Biochemist: The target is a carboxypeptidase-like regulatory domain-containing protein from a Gemmatimonadota bacterium.

Its sequence: MIRDWLRGAFRASLTTAGLTLLAVGPLFGQASTGKIQGRVTDAGTGAPVSGAQVLVDGSTLGNLTNDQGFYFINEVPAGLQNVRAQFIGYRPFVIEGQRILAGQTTTLNFELEQTAV

The starting nanobody, numbered sequentially along the chain: QVKLQESGGGLVQPGESLTLSCAVSVRNLSIYALGWYRQAPGKQREMVASISSGGSTIYLDSVKGRFTVSRDNTKNTVKLQMNSLKPEDTAIYYCNAILPHGGNLLFYWGQGTQVTVSS

This is the structural model for those sequences.
């Protein structure tokens, strides 16, 4: 009776510990990346640039700005990153050496100049 | 892994034409947006033309009416027809594919092909 009760309590504890172990895995993965967000605007007018591409150079990661010029990029590797904004008819701009902190959101704003007119 | 390979670059005289082709190693090209970019010596890479997954096209103003982007989802290719070439069009041309994934866009690039328009 005592031996069976102790084994039963151990099995219930193992199921709780199992759920805790599974929760650690996803948190550790998120701890290796951060987020970037911000806005892309026209440097001459201050107007939002809709549909602009924002890219993390040296990776495949990027996104587009919405109609109000806002963007976000998830799961960006922590460390120093070069972040590029570009759009047809605008001169590309690169923010070099931006530190991305794991588990945090970094705000990066871009003011793009139209190409030669 | 998505791989892009450009071909069809070369040396031409002003006013001549070239067709660039890009082979895209994917199972289903129809879900990608595709495009062509160029980088001249000492300049940053600029967008030249794009074609959405639905077939809508956008062009750089300086190439509009001379260049035509097209896609063939059955052959897994994207092409850039370049007519009336000018010395200012001299650059390395890159093809590009864009895929939505996990709230992000994934950007894939080819290695580029040289286009030289002599003066």
């Amino acid at each position: 009776m005592i031996r069976d009760w102790l084994r039963g309590a151990f099995r219930a504890s193992l199921t709780t510990a199992g759920l805790t172990l599974l929760a650690v895995g996803p948190l550790f993965g998120q701890a290796s990346t951060g987020k970037i967000q911000g806005r892309v605007t026209d440097a001459g007018t201050g107007a939002p640039v809709s549909g602009a591409q924002v890219l993390v150079d040296g990776s495949t990661l990027g996104n587009l700005t919405n109609d109000q010029g806002f963007y976000f990029i998830n799961e960006v590797p922590a460390g120093l990153q070069n972040v590029r904004a570009q759009f047809i008819g605008y001169r590309p701009f690169v923010i070099e050496g931006q530190r991305i902190l794991a588990g945090q959101t970094t705000t990066l704003n871009f003011e793009l100049e139209q190409t030669a007119v | 892994q998505v791989k892009l390979q450009e071909s069809g670059g070369g040396l031409v005289q002003p006013g001549e034409s070239l067709t660039l082709s890009c082979a895209v190693s994917v199972r289903n090209l129809s879900i990608y947006a595709l495009g062509w970019y160029r980088q001249a010596p000492g300049k940053q890479r600029e967008m030249v033309a794009s074609i959405s997954s639905g077939g809508s096209t956008i062009y750089l103003d300086s190439v509009k009416g001379r260049f035509t982007v097209s896609r063939d989802n059955t052959k897994n290719t994207v092409k850039l027809q370049m007519n009336s070439l000018k010395p200012e069009d001299t650059a390395i041309y890159y093809c590009n594919a864009i895929l939505p994934h996990g709230g992000n866009l994934l950007f894939y690039w080819g290695q580029g092909t040289q286009v030289t328009v002599s003066s």

All structures and outcomes here are computed predictions, with no experiment to confirm them.

What happens in the first round, with L106->Q in the binder's CDR3?

Structural biologist: L106 rests against target T60, and the swap brings a large predicted loss. Glutamine keeps that contact and adds a hydrogen bond to T60, which probably cannot repay the loss of leucine's nonpolar surface.

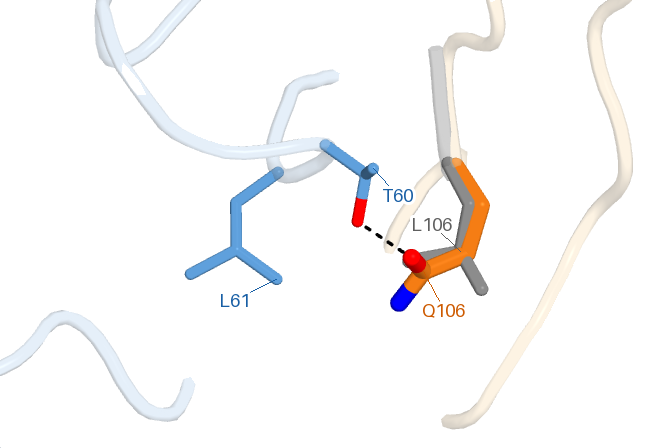
L106->Q beside target T60 and L61, with the old side chain gray, the new one orange and target residues blue. Dashes in these pictures mark polar contacts in a single prediction; the discussion ignores those that don't recur across predictions.

Biochemist: What about N104->Q, in the same loop?

Structural biologist: N104 touches target I73 and N74 and hydrogen-bonds to the N74 backbone. Predicted affinity is essentially unchanged, so asparagine stays. The longer amide keeps those interactions and reaches target N63, but binder G103 loses its backbone bond to N63, perhaps an even trade.

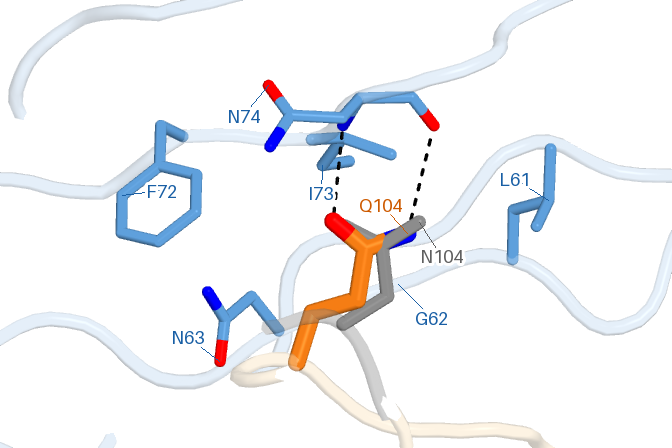
N104->Q among target L61, N63, I73 and N74.

Biochemist: And trimming its neighbor, L105->A?

Structural biologist: L105 pairs backbone to backbone with target G62 and leans on N63 and L64. The variant ranks better and becomes the baseline. Alanine keeps the G62 hydrogen bond and sheds the other contacts, suggesting that the pairing matters and a small side chain accommodates it more easily.

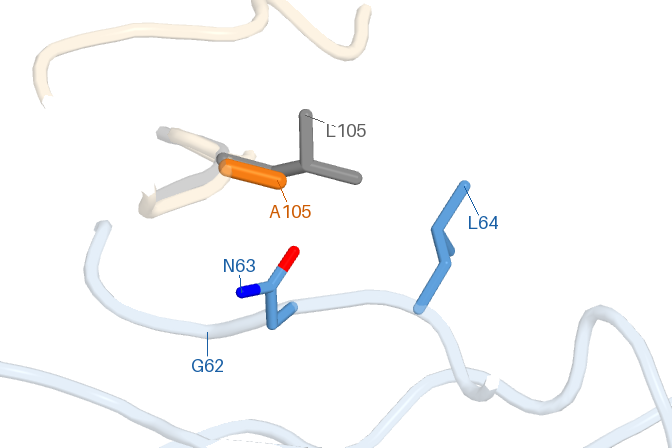
L105->A next to target G62, N63 and L64.

Biochemist: How does Y108->T fare on that baseline?

Structural biologist: Y108, also in CDR3, lies against target T60. Predicted affinity is lower. Threonine only grazes T60, and is probably too short to cover it as the ring does.

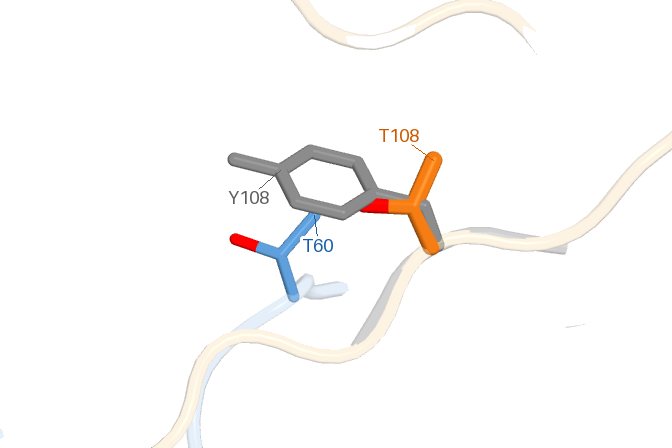
Y108->T beside target T60.

Biochemist: Suppose I31->A, N104->D and A105->L come together.

Structural biologist: I31, in CDR1, has no stable target contact, N104 meets target I73 and N74, and A105 bonds to target G62. The predicted loss is large. No reliable binding arrangement emerges, so contacts cannot say whether the added charge, the restored bulk or the CDR1 change is responsible.

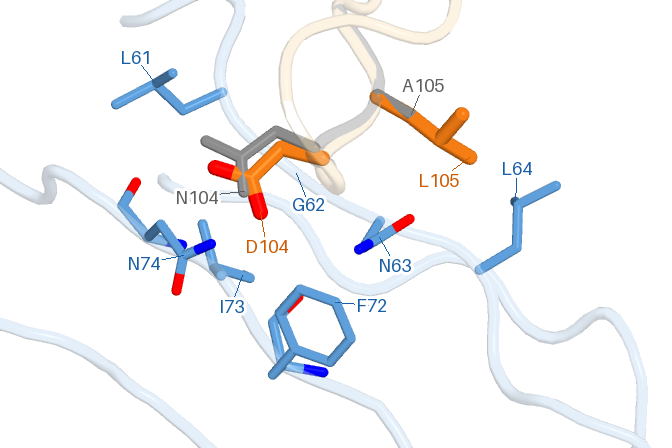
N104->D and A105->L, laid onto the earlier design's pose, near target G62, N63, I73 and N74.

Biochemist: And I58->E with A105->L?

Structural biologist: I58, in CDR2, touches target I88, while A105 has its bond to target G62. This pair ranks worse. The binder shifts, glutamate makes no lasting contact, and leucine regains target N63 and L64. A charge probably suits nonpolar I88 poorly, but undoing the alanine could also explain the loss.

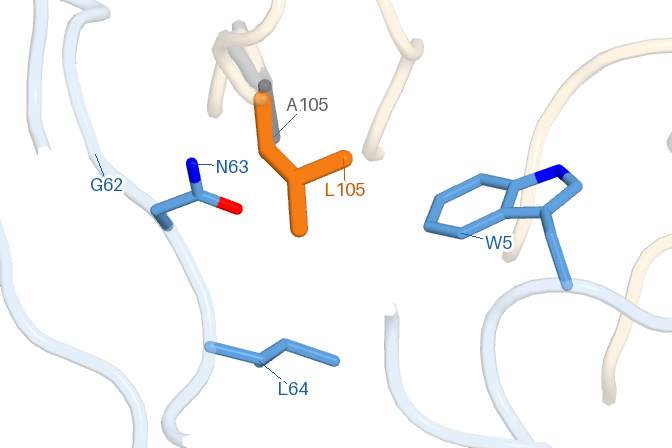
A105->L near target W5, G62, N63 and L64, with the old binder laid onto the new pose.

Biochemist: What comes of G103->N, N104->D and Y108->F?

Structural biologist: G103 bonds through its backbone to target N63, N104 meets target I73 and N74, and Y108 covers target T60. Predicted affinity is far lower, and the complex is too uncertain to read. The loop may need glycine's flexibility or a neutral residue at 104, but no swap is isolated.

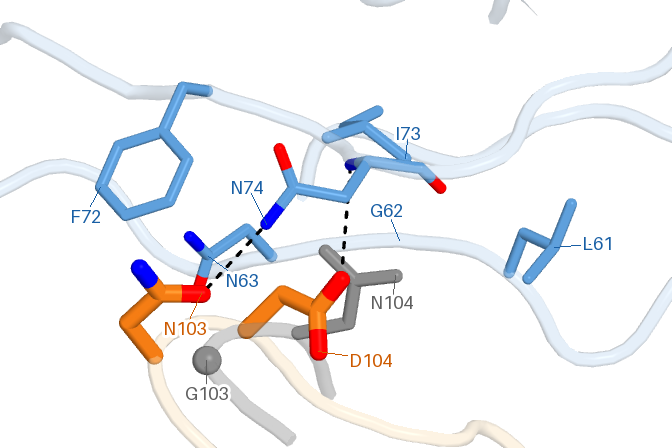
N104->D and G103->N near target N63, I73 and N74.

Biochemist: What does F107->P do by itself?

Structural biologist: F107, in CDR3, nestles against target Q53, L55, G62 and N63, and pairs with the T60 backbone. The design ranks far worse, with no dependable placement. Proline lacks both an aromatic ring and a backbone NH, so it plausibly disrupts packing and pairing at once.

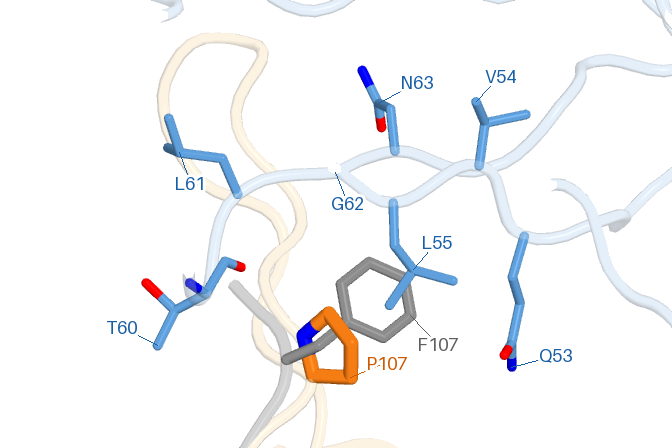
F107->P, laid onto the earlier design's pose, among target Q53, L55, T60, G62 and N63.

Biochemist: And changing both its neighbors, with L106->F and Y108->G?

Structural biologist: Both original side chains touch target T60. The result is a large predicted loss, without a trustworthy model of the contacts. Removing the ring at 108 may contribute, given the threonine result, so phenylalanine at 106 cannot be judged separately.

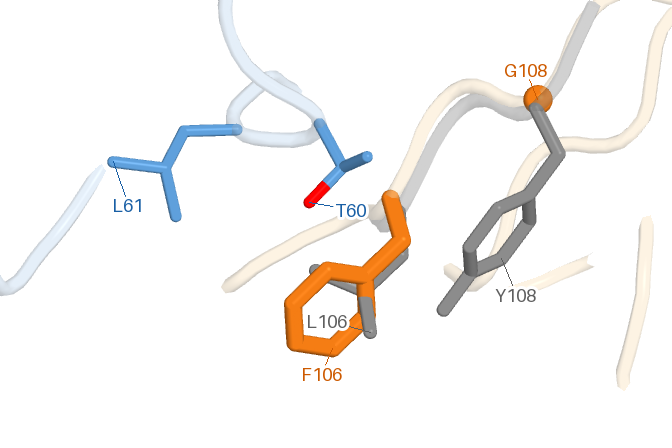
L106->F and Y108->G beside target T60 and L61.

Biochemist: How about leucine's isomer, L106->I?

Structural biologist: Leucine again starts against target T60. Predicted affinity is lower, although isoleucine still touches T60, so the contacts don't explain it. Branching close to the backbone may fit less well.

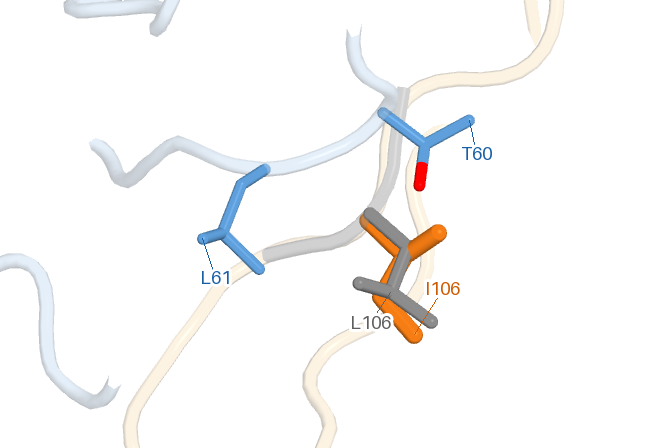
L106->I beside target T60 and L61.

Biochemist: What happens in the round with Y59->T and N96->L?

Structural biologist: Y59, in CDR2, just brushes target I88, and N96, in CDR3, has no consistent contact. Together the swaps give a predicted gain, and both join the baseline. T59 still brushes I88, L96 grazes target Q53, and the binder's framework Y37 now touches and hydrogen-bonds to target Q86. The benefit may be indirect, and neither swap can claim it alone.

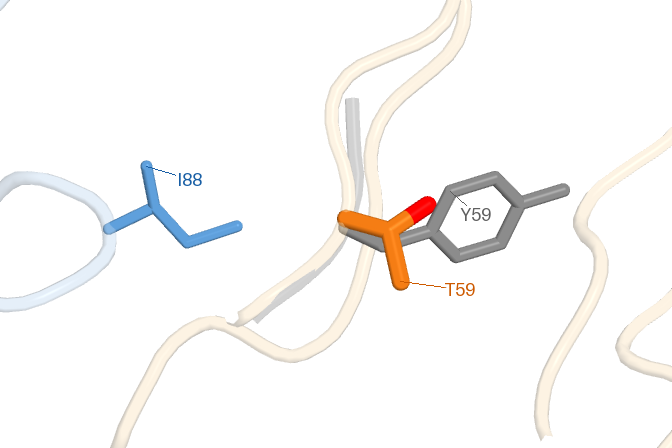
Y59->T near target I88.

Biochemist: Then N28->G with I58->L?

Structural biologist: N28, in CDR1, doesn't engage the target, while I58 touches target I88. The pair ranks about the same and is not kept. G28 stays unengaged, L58 reaches target F87 as well as I88, and binder Y32 and I98 meet target L64. Extra contacts evidently need not raise predicted affinity.

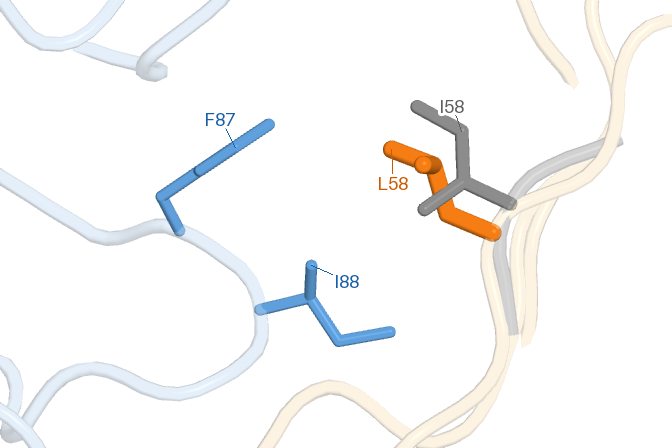
I58->L beside target F87 and I88.

Biochemist: What about L96->R and L106->G?

Structural biologist: L96 lightly touches target Q53, and L106 now spans target T60 and L61. Predicted affinity is far lower, and the binder's position becomes uncertain. Arginine may be hard to accommodate, while glycine removes a contacting side chain and loosens the backbone; either could be responsible.

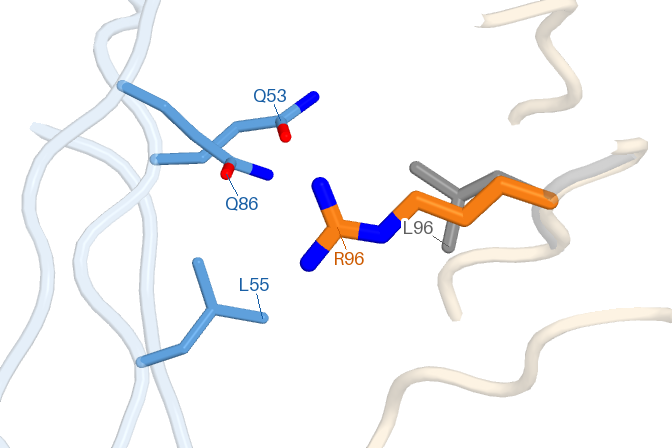
L96->R, laid onto the earlier design's pose, near target Q53, L55 and Q86.

Biochemist: And Y32->L, in CDR1?

Structural biologist: Y32 has no persistent target contact in the baseline. The ranking holds level, so tyrosine stays. Leucine makes no lasting contact either, which probably explains the indifference.

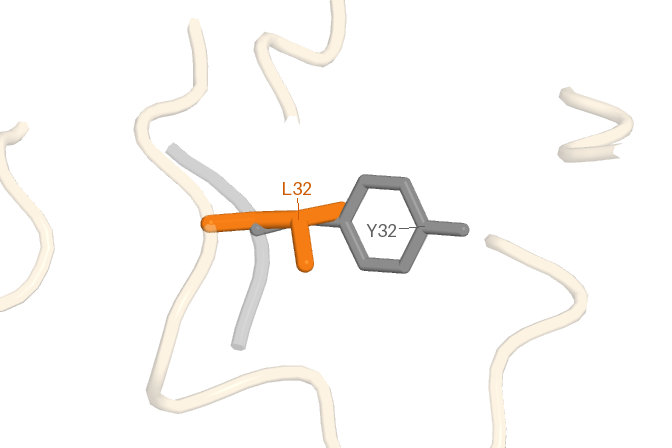
Y32->L, with no target residue close enough to draw.

Biochemist: How do L96->N, L99->F and A105->L fare together?

Structural biologist: L96 grazes target Q53, L99 in CDR3 has no stable contact, and A105 pairs with target G62. This design ranks far worse. Neither N96 nor F99 engages the target, and L105 regains target N63 and L64. Binder Q44 gains a hydrogen bond to target R84, but binder Y37 loses target Q86 and binder L106 loses target L61. Reversing two retained swaps is a likely cause, though F99 isn't excluded.

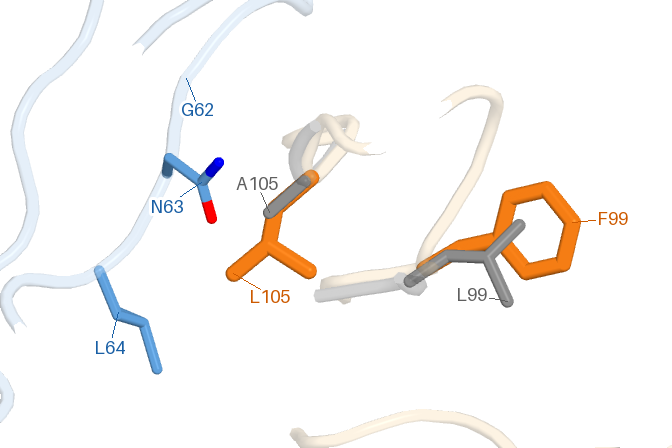
A105->L and L99->F, with target G62, N63 and L64.

Biochemist: And I58->L, L99->F and L106->Y?

Structural biologist: I58 meets target I88, L99 has no regular partner, and L106 lies across target T60 and L61. Predicted affinity is higher, and all three enter the baseline. L58 adds target F87, F99 remains unengaged, and Y106 keeps T60 and L61. Binder Q44 gains a hydrogen bond to the target's P92 backbone, while binder N104 loses target I73. Tyrosine's broad ring may cover its patch better, but the credit belongs to the combination.

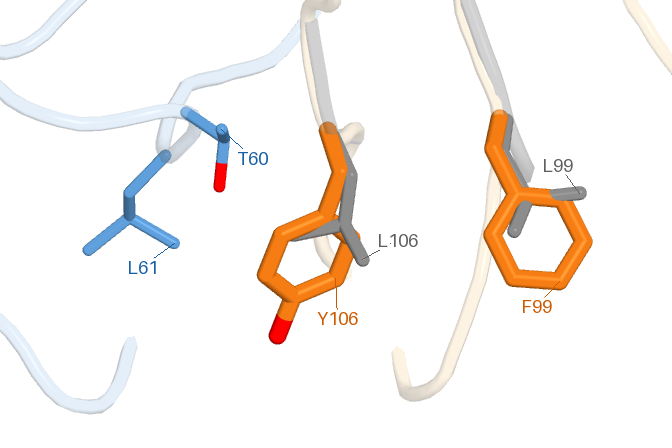
L106->Y and L99->F, with target T60 and L61.

Biochemist: Which design ranks best overall?

Structural biologist: That one, carrying I58->L, Y59->T, N96->L, L99->F, L105->A and L106->Y. It ranks far better than the start, and its interface is predicted with confidence.

Its sequence: QVKLQESGGGLVQPGESLTLSCAVSVRNLSIYALGWYRQAPGKQREMVASISSGGSTLTLDSVKGRFTVSRDNTKNTVKLQMNSLKPEDTAIYYCLAIFPHGGNAYFYWGQGTQVTVSS

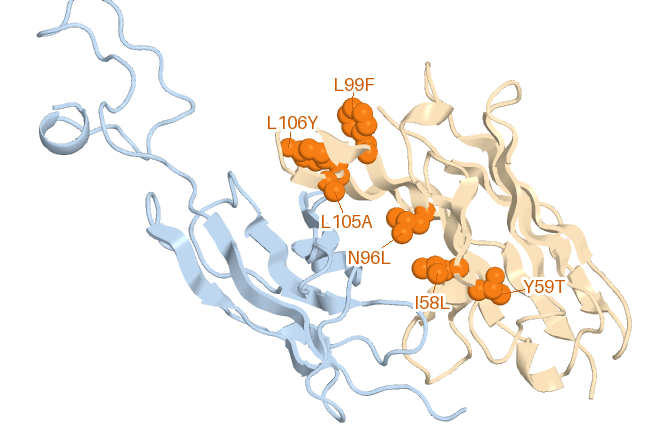
The whole final complex, with the target pale blue, the binder pale orange and side chains that differ from the start as orange spheres.

Biochemist: So what does this target want from a binder?

Structural biologist: The predictions favor a CDR3 that pairs backbones with the target, binder 105 with target G62 and binder 107 with target T60. Along that stretch they favor small alanine at 105, leucine or, in combination, tyrosine at 106, phenylalanine at 107 against target Q53 and L55, and tyrosine at 108 over T60. Just before it, glycine at 103 bonds to target N63, and a neutral amide at 104 to the target's N74 backbone.

Elsewhere, the binder's nonpolar M47, L58 and L60 cover the target's F87 and I88 patch. Its framework supplies hydrogen bonds, from Y37 to target Q53 and Q86 and from Q44 to target P92. Binder T59 and L96 are favored as a pair.

The predictions argue against proline at 107, leucine at 105, glutamine or isoleucine at 106, and a short side chain at 108. Charges at 58, 96 and 104 also look unfavorable, though each appears only alongside other swaps.